A phenylalanine on a helix, flanked by aliphatic side chains and ringed by acidic ones, was the landmark of this site. It belonged to the target, a response regulatory domain-containing protein, which was paired with a 92-residue minibinder.

Target sequence: MRKILAVDDDKDILEVLQFILEDSGYQVDTLSDGHQLFECLNNSLPDLILMDIMLNGLDGRDLCKNVKLNIKTHSIPVIMISASHTISDVLKQDCAPDDFLAKPFDINILLNKIQRQFAA

Starting binder: NRIEQLEEAALEIVREIASELGDAEFLDDAPSSEITPQGRFVLRARAIIDGELARFKAIVWRESDPRVYQAYVLVRRGDRSAVYQRIVRLRQ

The predicted pose of the binder on its target:
């Protein structure tokens, strides 16, 4: 069973993500405080990370960059989630996410993007 | 007003999903609703569907068009859960 870590400071979004992903057969961990990301990763490595860009007081793009620079975590796919008006910022950032998704998102598009990361 | 329109739209969607799931009777005359700190509308409702309690949570997000919203409807019946997605268009 593949494990997905979802990082978003909005608990309603985390609940939506958890419902979608568990219904599709994934194990899901959620994290509402981005400051705890690397403590979480040190305890357990997910097979994929979903990460919001706007994390109350933090920039998810910086966290993504740190995941990609860390020897233990650099191979974990990261899909960035963003409001549509900020998607150009993802493209200009030196964070190297594996994919990105605009909010509000289509459930089938989310699942297809996740499946592509696991099929690669 | 906009909140009343969102409540009406969310209830209509919840009732449509409930009827797709089975023979549904809603338990509450006044569903609970709120606006989250992020500005999303959330509505909760309960129904009996084919004799089983179902809990609904509708989460409504505005699209870039200010009259258009995405609605995610989370449904829990016992240990089972499901999610549905609908587009909502509000009147002017």
């Amino acid at each position: 069973m593949r494990k997905i870590l979802a990082v978003d400071d909005d608990k309603d979004i985390l609940e939506v993500l958890q419902f979608i992903l568990e219904d599709s057969g994934y194990q899901v961990d959620t994290l509402s405080d981005g400051h705890q990301l690397f403590e979480c990763l040190n305890n357990s490595l997910p097979d994929l990370i979903l990460m919001d860009i706007m994390l109350n007081g933090l920039d998810g793009r910086d966290l993504c960059k740190n995941v990609k620079l860390n020897i233990k975590t650099h191979s974990i796919p990261v899909i960035m989630i963003s409001a549509s008006h900020t998607i150009s910022d993802v493209l200009k950032q030196d964070c190297a996410p594996d994919d990105f998704l605009a909010k509000p998102f289509d459930i089938n598009i989310l699942l297809n993007k996740i499946q592509r990361q696991f099929a690669a | 007003n906009r909140i009343e329109q969102l409540e009406e739209a969310a209830l209509e969607i919840v009732r449509e999903i409930a009827s797709e799931l089975g023979d549904a009777e809603f338990l509450d005359d006044a569903p609970s609703s709120e606006i989250t700190p992020q500005g999303r509308f959330v509505l909760r409702a309960r129904a009996i569907i084919d004799g089983e309690l179902a809990r609904f949570k509708a989460i409504v997000w505005r699209e870039s068009d200010p009259r258009v919203y995405q609605a995610y409807v989370l449904v829990r019946r016992g240990d089972r859960s499901a999610v549905y997605q609908r587009i909502v268009r509000l009147r002017q």

All structures and effects on binding described here came from a predictive model, and none was measured in a laboratory.

The starting binder laid its sheet across the site. Its Leu74, Arg76, Ser81 and Val83 surrounded that phenylalanine, target Phe19, while its Arg40 formed a salt bridge with target Asp10 and its Lys57 paired with target Asp12 and Glu15. Binder Trp61, Glu63 and Gln70 rested against Pro104 in a target loop, and binder Tyr72 and Gln85 hydrogen-bonded to that loop's backbone. Each mutant was made from the best design so far, called the template, and compared with it.

The first mutant, Y72K, ranked far lower than the template. On strand 5, binder Tyr72 had lain against target Val16 and Ile107 while hydrogen-bonding to the backbone of Phe105. With lysine there, the model could not place the binder reliably, probably because a flexible, charged chain was a poor substitute for a ring on this nonpolar patch.

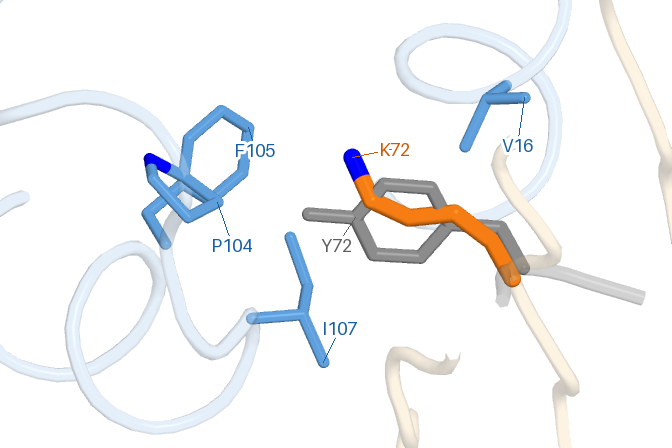
Y72K is shown with target Val16, Pro104, Phe105 and Ile107, with the old side chain gray, the new one orange and the target's residues blue. In every panel, a dashed line is a polar contact in that particular model; the description keeps to bonds found in a majority of the models.

Q38N/L74H/A82F was much less likely to bind, by the model. Binder Gln38, in a loop, had touched target Asp10, and Leu74 on strand 5 had covered target Glu15, Val16 and Phe19, the last of which Ala82 only grazed. No dependable complex emerged. A polar histidine may have suited the leucine's place poorly, but the changes were not separated.

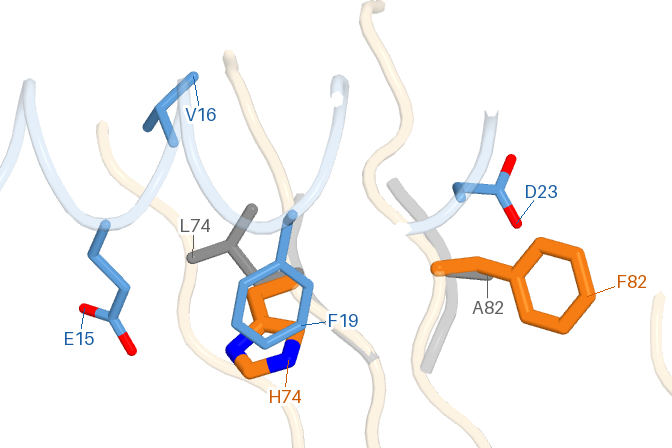
L74H and A82F are overlaid on the template's pose, near target Glu15, Val16, Phe19 and Asp23.

The combination Q38M/V42L/V75L was predicted to be very harmful, and it left the binding arrangement uncertain. Methionine removed the binder's amide beside target Asp10. Binder Val42 and Val75 had hardly reached target Asp12 and Phe19, respectively, so the larger leucines might instead have disturbed the binder's own packing.

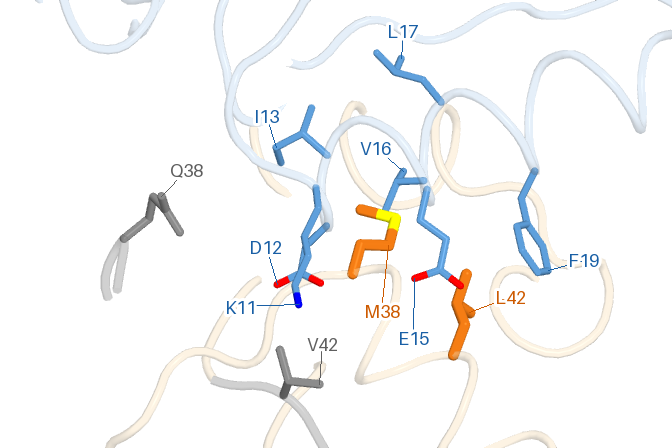
Q38M and V42L are placed on the template's pose, with target residues including Asp12, Ile13 and Val16.

T36S ranked far higher and became the template. The change removed a methyl group from strand 2, where threonine and serine alike made only marginal contact with target Asp12. The contacts at this position did not explain so large a gain.

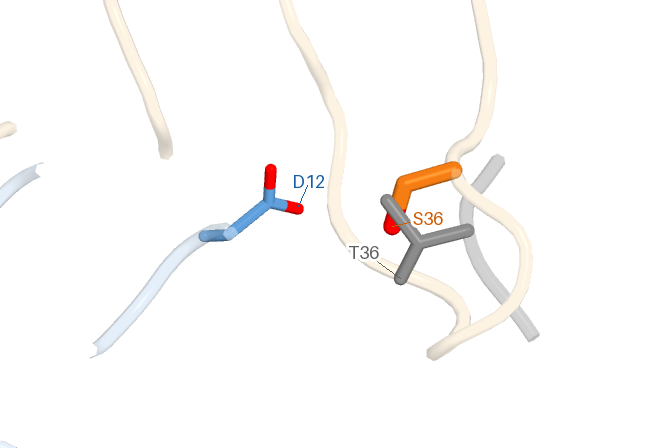
T36S is shown beside target Asp12.

A54V was predicted to be harmless, ranking about level, and was not kept. Neither side chain at this strand 4 position held a lasting contact with the target, consistent with the lack of effect. Nearby, binder Trp61 traded target Lys103 for Val16, and binder Lys57 settled against target Glu15.

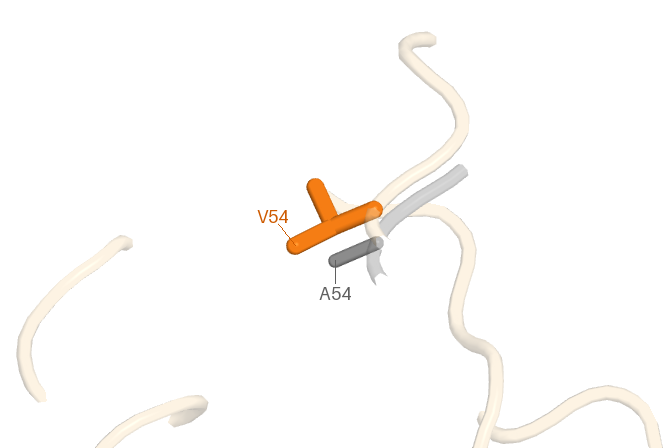
A54V is shown with no target residue near enough to draw.

With S81L, the binder became far less likely to bind, by the model. Both serine and leucine at this strand 6 position touched target Phe19, so the contacts gave no clear cause. Leucine often suits an aromatic neighbor, but this spot, close to target Glu22, may have favored something small and polar.

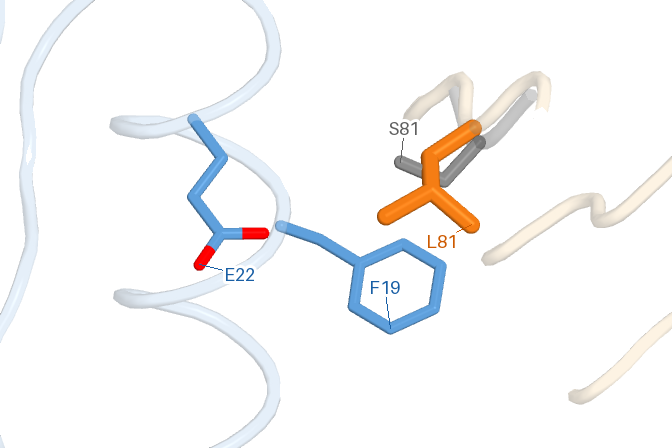
S81L is shown with target Phe19 and Glu22.

Q38N/R40Y/Q85H ranked far lower, with no trustworthy placement on the target. In the template, Gln38 had touched target Asp10, and Arg40 on strand 3 had formed salt bridges with target Asp10 and Asp12. Binder Gln85 on strand 6 had hydrogen-bonded to the backbone of target Phe105 and Ile107. Losing either the positive charge or that well-placed amide could have accounted for the drop.

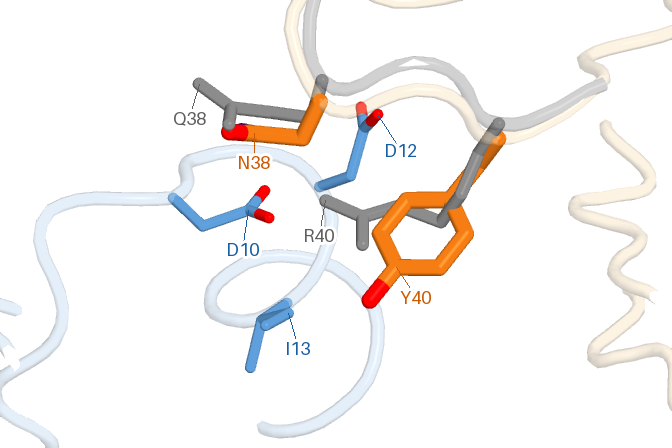
R40Y and Q38N are overlaid on the template's pose, beside target Asp10, Asp12 and Ile13.

The model predicted K57L/Q70R/L74M to be strongly harmful. Binder Arg70 gained a salt bridge to target Asp106, and Met74 kept the leucine's partners. However, Leu57 could only rest against target Glu15, where lysine had paired with its charge, and binder Gln85 lost its hydrogen bond to target Phe105. Those losses may have outweighed the gains, a reminder that a new salt bridge need not improve a design.

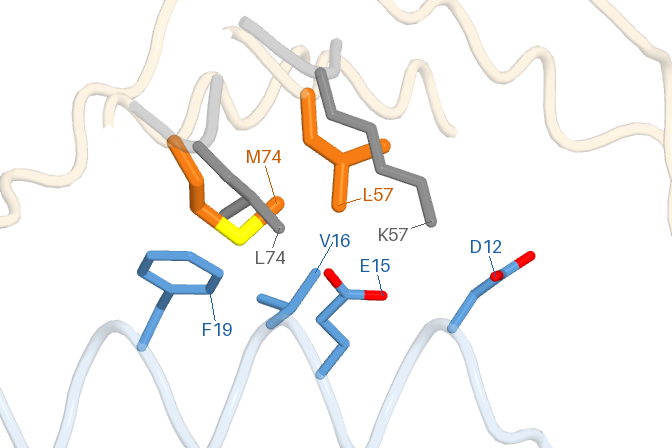
L74M and K57L are shown with target Asp12, Glu15, Val16 and Phe19.

W61F/A82S/Q85N ranked about the same as the template and was set aside. On strand 4, binder Phe61 kept target Ile13 and Pro104, gave up Lys103 and reached Asp12 and Val16. Ser82 stayed at the fringe of the interface. The shorter Asn85 retained the hydrogen bond to target Ile107 but lost the one to Phe105, so a gain and a loss may have cancelled.

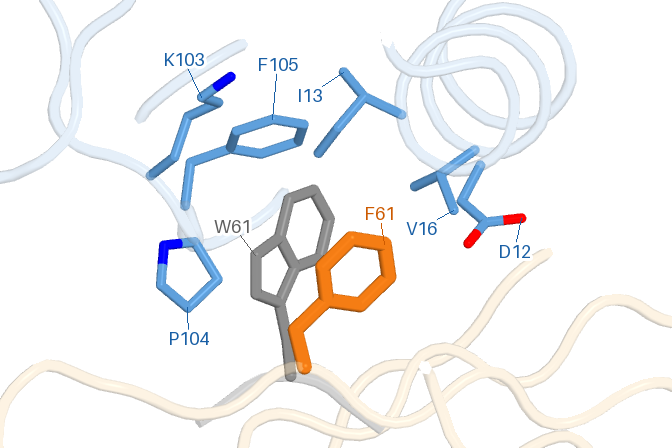
W61F is shown among target Asp12, Ile13, Val16, Lys103, Pro104 and Phe105.

L74R made binding much less likely, by the model. The binder's new arginine formed a salt bridge with target Glu15 and still touched Phe19, but it lacked the leucine's contact with Val16. Binder Val83 also parted from target Ile107. Charge pairing at the rim apparently could not replace nonpolar packing in the middle.

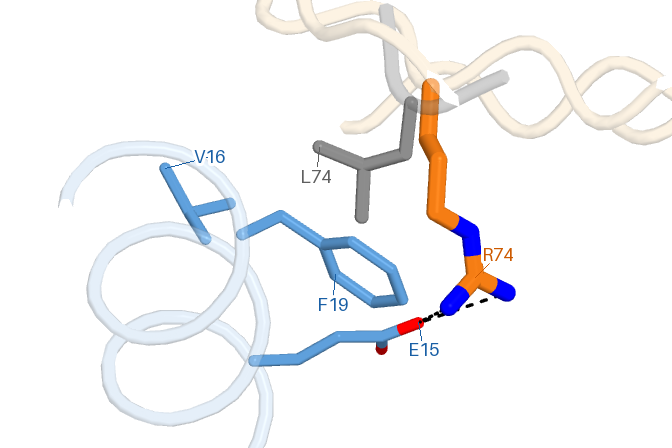
L74R is shown with target Glu15, Val16 and Phe19.

The single change Q85R ranked far lower. Binder Gln85 had leaned on target Ile107 and bonded to the backbone there and at Phe105, whereas the arginine mutant had no well-defined position on the target. An amide can both donate and accept hydrogen bonds, while arginine's bulkier tip only donates, which plausibly mattered against this stretch of backbone.

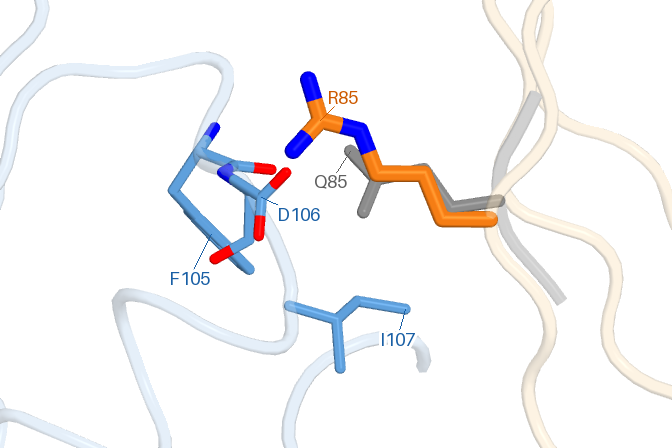
Q85R is placed on the template's pose, beside target Phe105, Asp106 and Ile107.

I59F/Q70E/Y72K was predicted to be very harmful, and the model settled on no convincing complex. Binder Ile59 had contacted target Asp12, while Gln70 and Tyr72 had both met target Pro104. Y72K had already done great harm alone in the starting design, so this mutant revealed little about the other two changes.

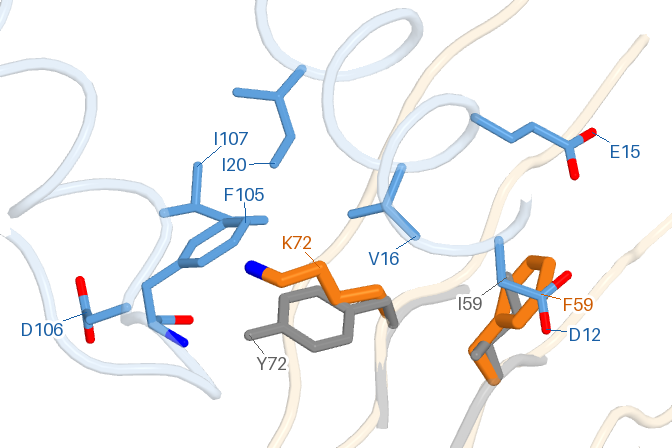
Y72K and I59F are overlaid on the template's pose, with target residues including Asp12, Val16, Phe105 and Ile107.

R62L/Y72F/R76Q ranked far below the template and could not be positioned reliably. Binder Arg62 and Arg76 had only brushed target Pro104 and Phe19, respectively. Phe72 preserved the ring but lacked the hydroxyl that had bonded to the backbone of target Phe105. That loss was a plausible cause, although removing two positive charges near an acidic site could also have contributed.

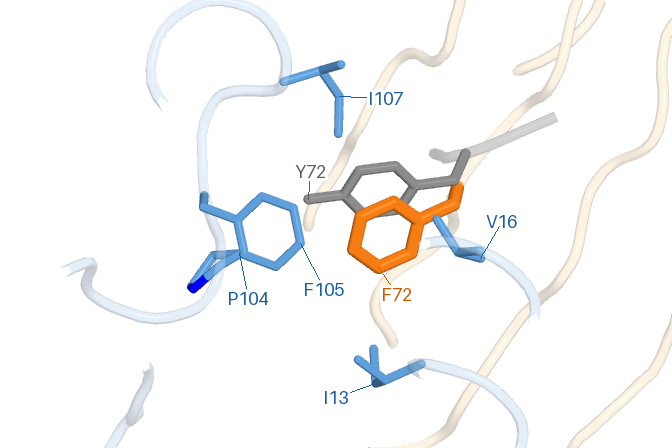
Y72F is shown with target Ile13, Val16, Pro104, Phe105 and Ile107.

By the model, Y72R was far less likely to bind. Binder Tyr72 had fitted among target Val16, Pro104 and Ile107, and arginine, like lysine, yielded no credible complex. Arginine can donate hydrogen bonds, so that ability alone seemed insufficient. Together, the variants suggested that this position needed both the ring and its hydroxyl.

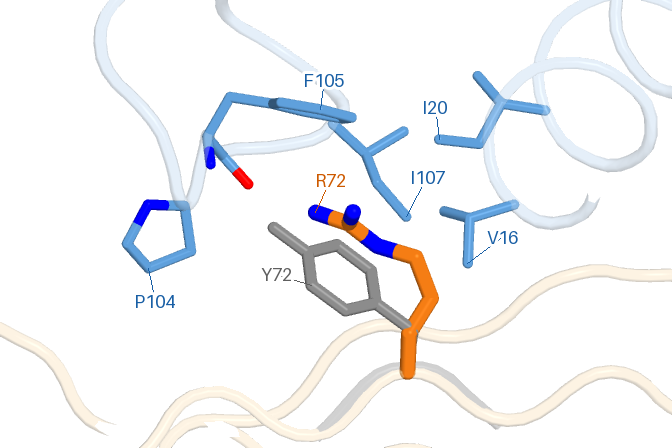
Y72R is placed on the template's pose, near target Val16, Ile20, Pro104, Phe105 and Ile107.

E20S/P31A/W61F was predicted to be helpful, and all three changes joined T36S in the template. Binder positions 20, in helix 1, and 31, in a loop, had no persistent target contact before or after. Phe61 again exchanged target Lys103 for Asp12 and Val16, while binder Gln38 and Arg40 closed against target Asp12 and binder Leu74 lost target Val16. The smaller ring may have seated the sheet better, but W61F was never tried alone, and the other changes could have helped indirectly.

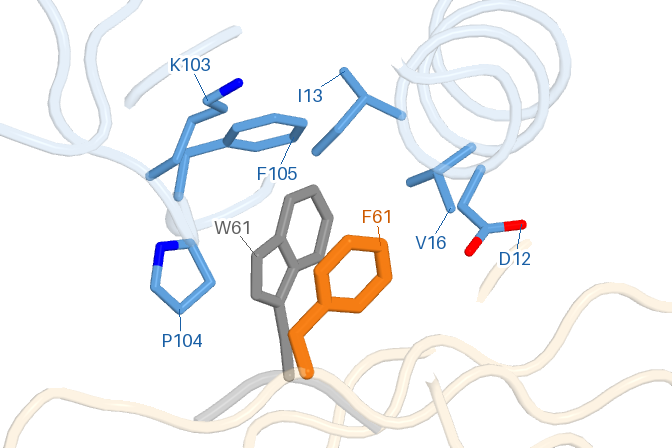
W61F is shown with target Asp12, Ile13, Val16, Lys103, Pro104 and Phe105.

I59K/L74N/S81Y ranked far lower, with its binding arrangement unresolved. Binder Ile59 had rested on target Asp12, Leu74 on target Glu15 and Phe19, and Ser81 on that same ring. A polar residue at 74 and a bulky one at 81 both echoed earlier losses, though the blame could not be assigned.

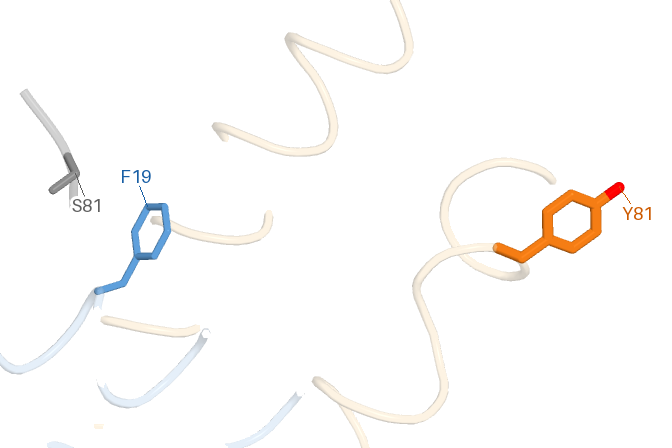
S81Y is overlaid on the template's pose, beside target Phe19.

Q70M/A82S/V83A was more likely to bind, by the model, and was carried forward. Binder Met70 lay against target Pro104 as glutamine had, and Ser82 remained peripheral. On strand 6, Ala83 kept target Phe19 and Ile20, gave up Ile107 and gained a backbone hydrogen bond to Asp23. Elsewhere, binder Arg76 formed a salt bridge with target Glu22, and binder Leu74 regained target Val16. The smaller alanine perhaps let the strand approach more closely, and methionine may have suited the nonpolar proline, but the credit belonged to the set.

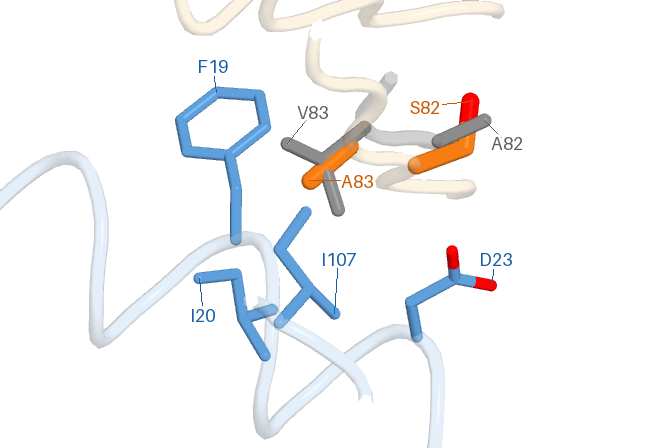
V83A and A82S are shown with target Phe19, Ile20, Asp23 and Ile107.

That mutant was the best design overall. It carried E20S/P31A/T36S/W61F/Q70M/A82S/V83A, ranked far higher than the start and had a confidently predicted interface.

Final binder: NRIEQLEEAALEIVREIASSLGDAEFLDDAASSEISPQGRFVLRARAIIDGELARFKAIVFRESDPRVYMAYVLVRRGDRSSAYQRIVRLRQ

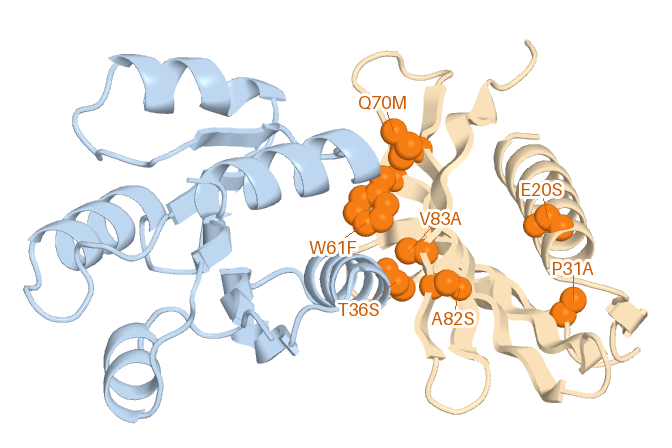
The final complex is shown with the target pale blue, the binder pale orange and the side chains that differ from the start as orange spheres.

Against this target, the predictions favored an uncharged, largely nonpolar center. Binder Phe61, Met70, Tyr72, Leu74 and Ala83 covered the patch formed by target Ile13, Val16, Phe19, Ile20, Pro104 and Ile107. A tyrosine at binder position 72 and an amide at 85 supplied hydrogen bonds to the target's backbone around Phe105 and Ile107.

At the acidic rim, the favored design used positive charges and small side chains. Binder Arg40 paired with target Asp10 and Asp12, Lys57 with target Glu15, and Arg76 with target Glu22. Binder Ser36, the only change shown to help on its own, ended up hydrogen-bonded to target Asp12, as Ser81 did to target Glu22.

The clearest things to avoid in the binder were lysine or arginine at 72, arginine at 74 or 85, and leucine at 81. Combined changes also cautioned, less firmly, against removing the hydroxyl at 72 or the charges at 40, 57 and 76. The predictions favored keeping positive charge at the rim, with rings and compact nonpolar side chains across the middle.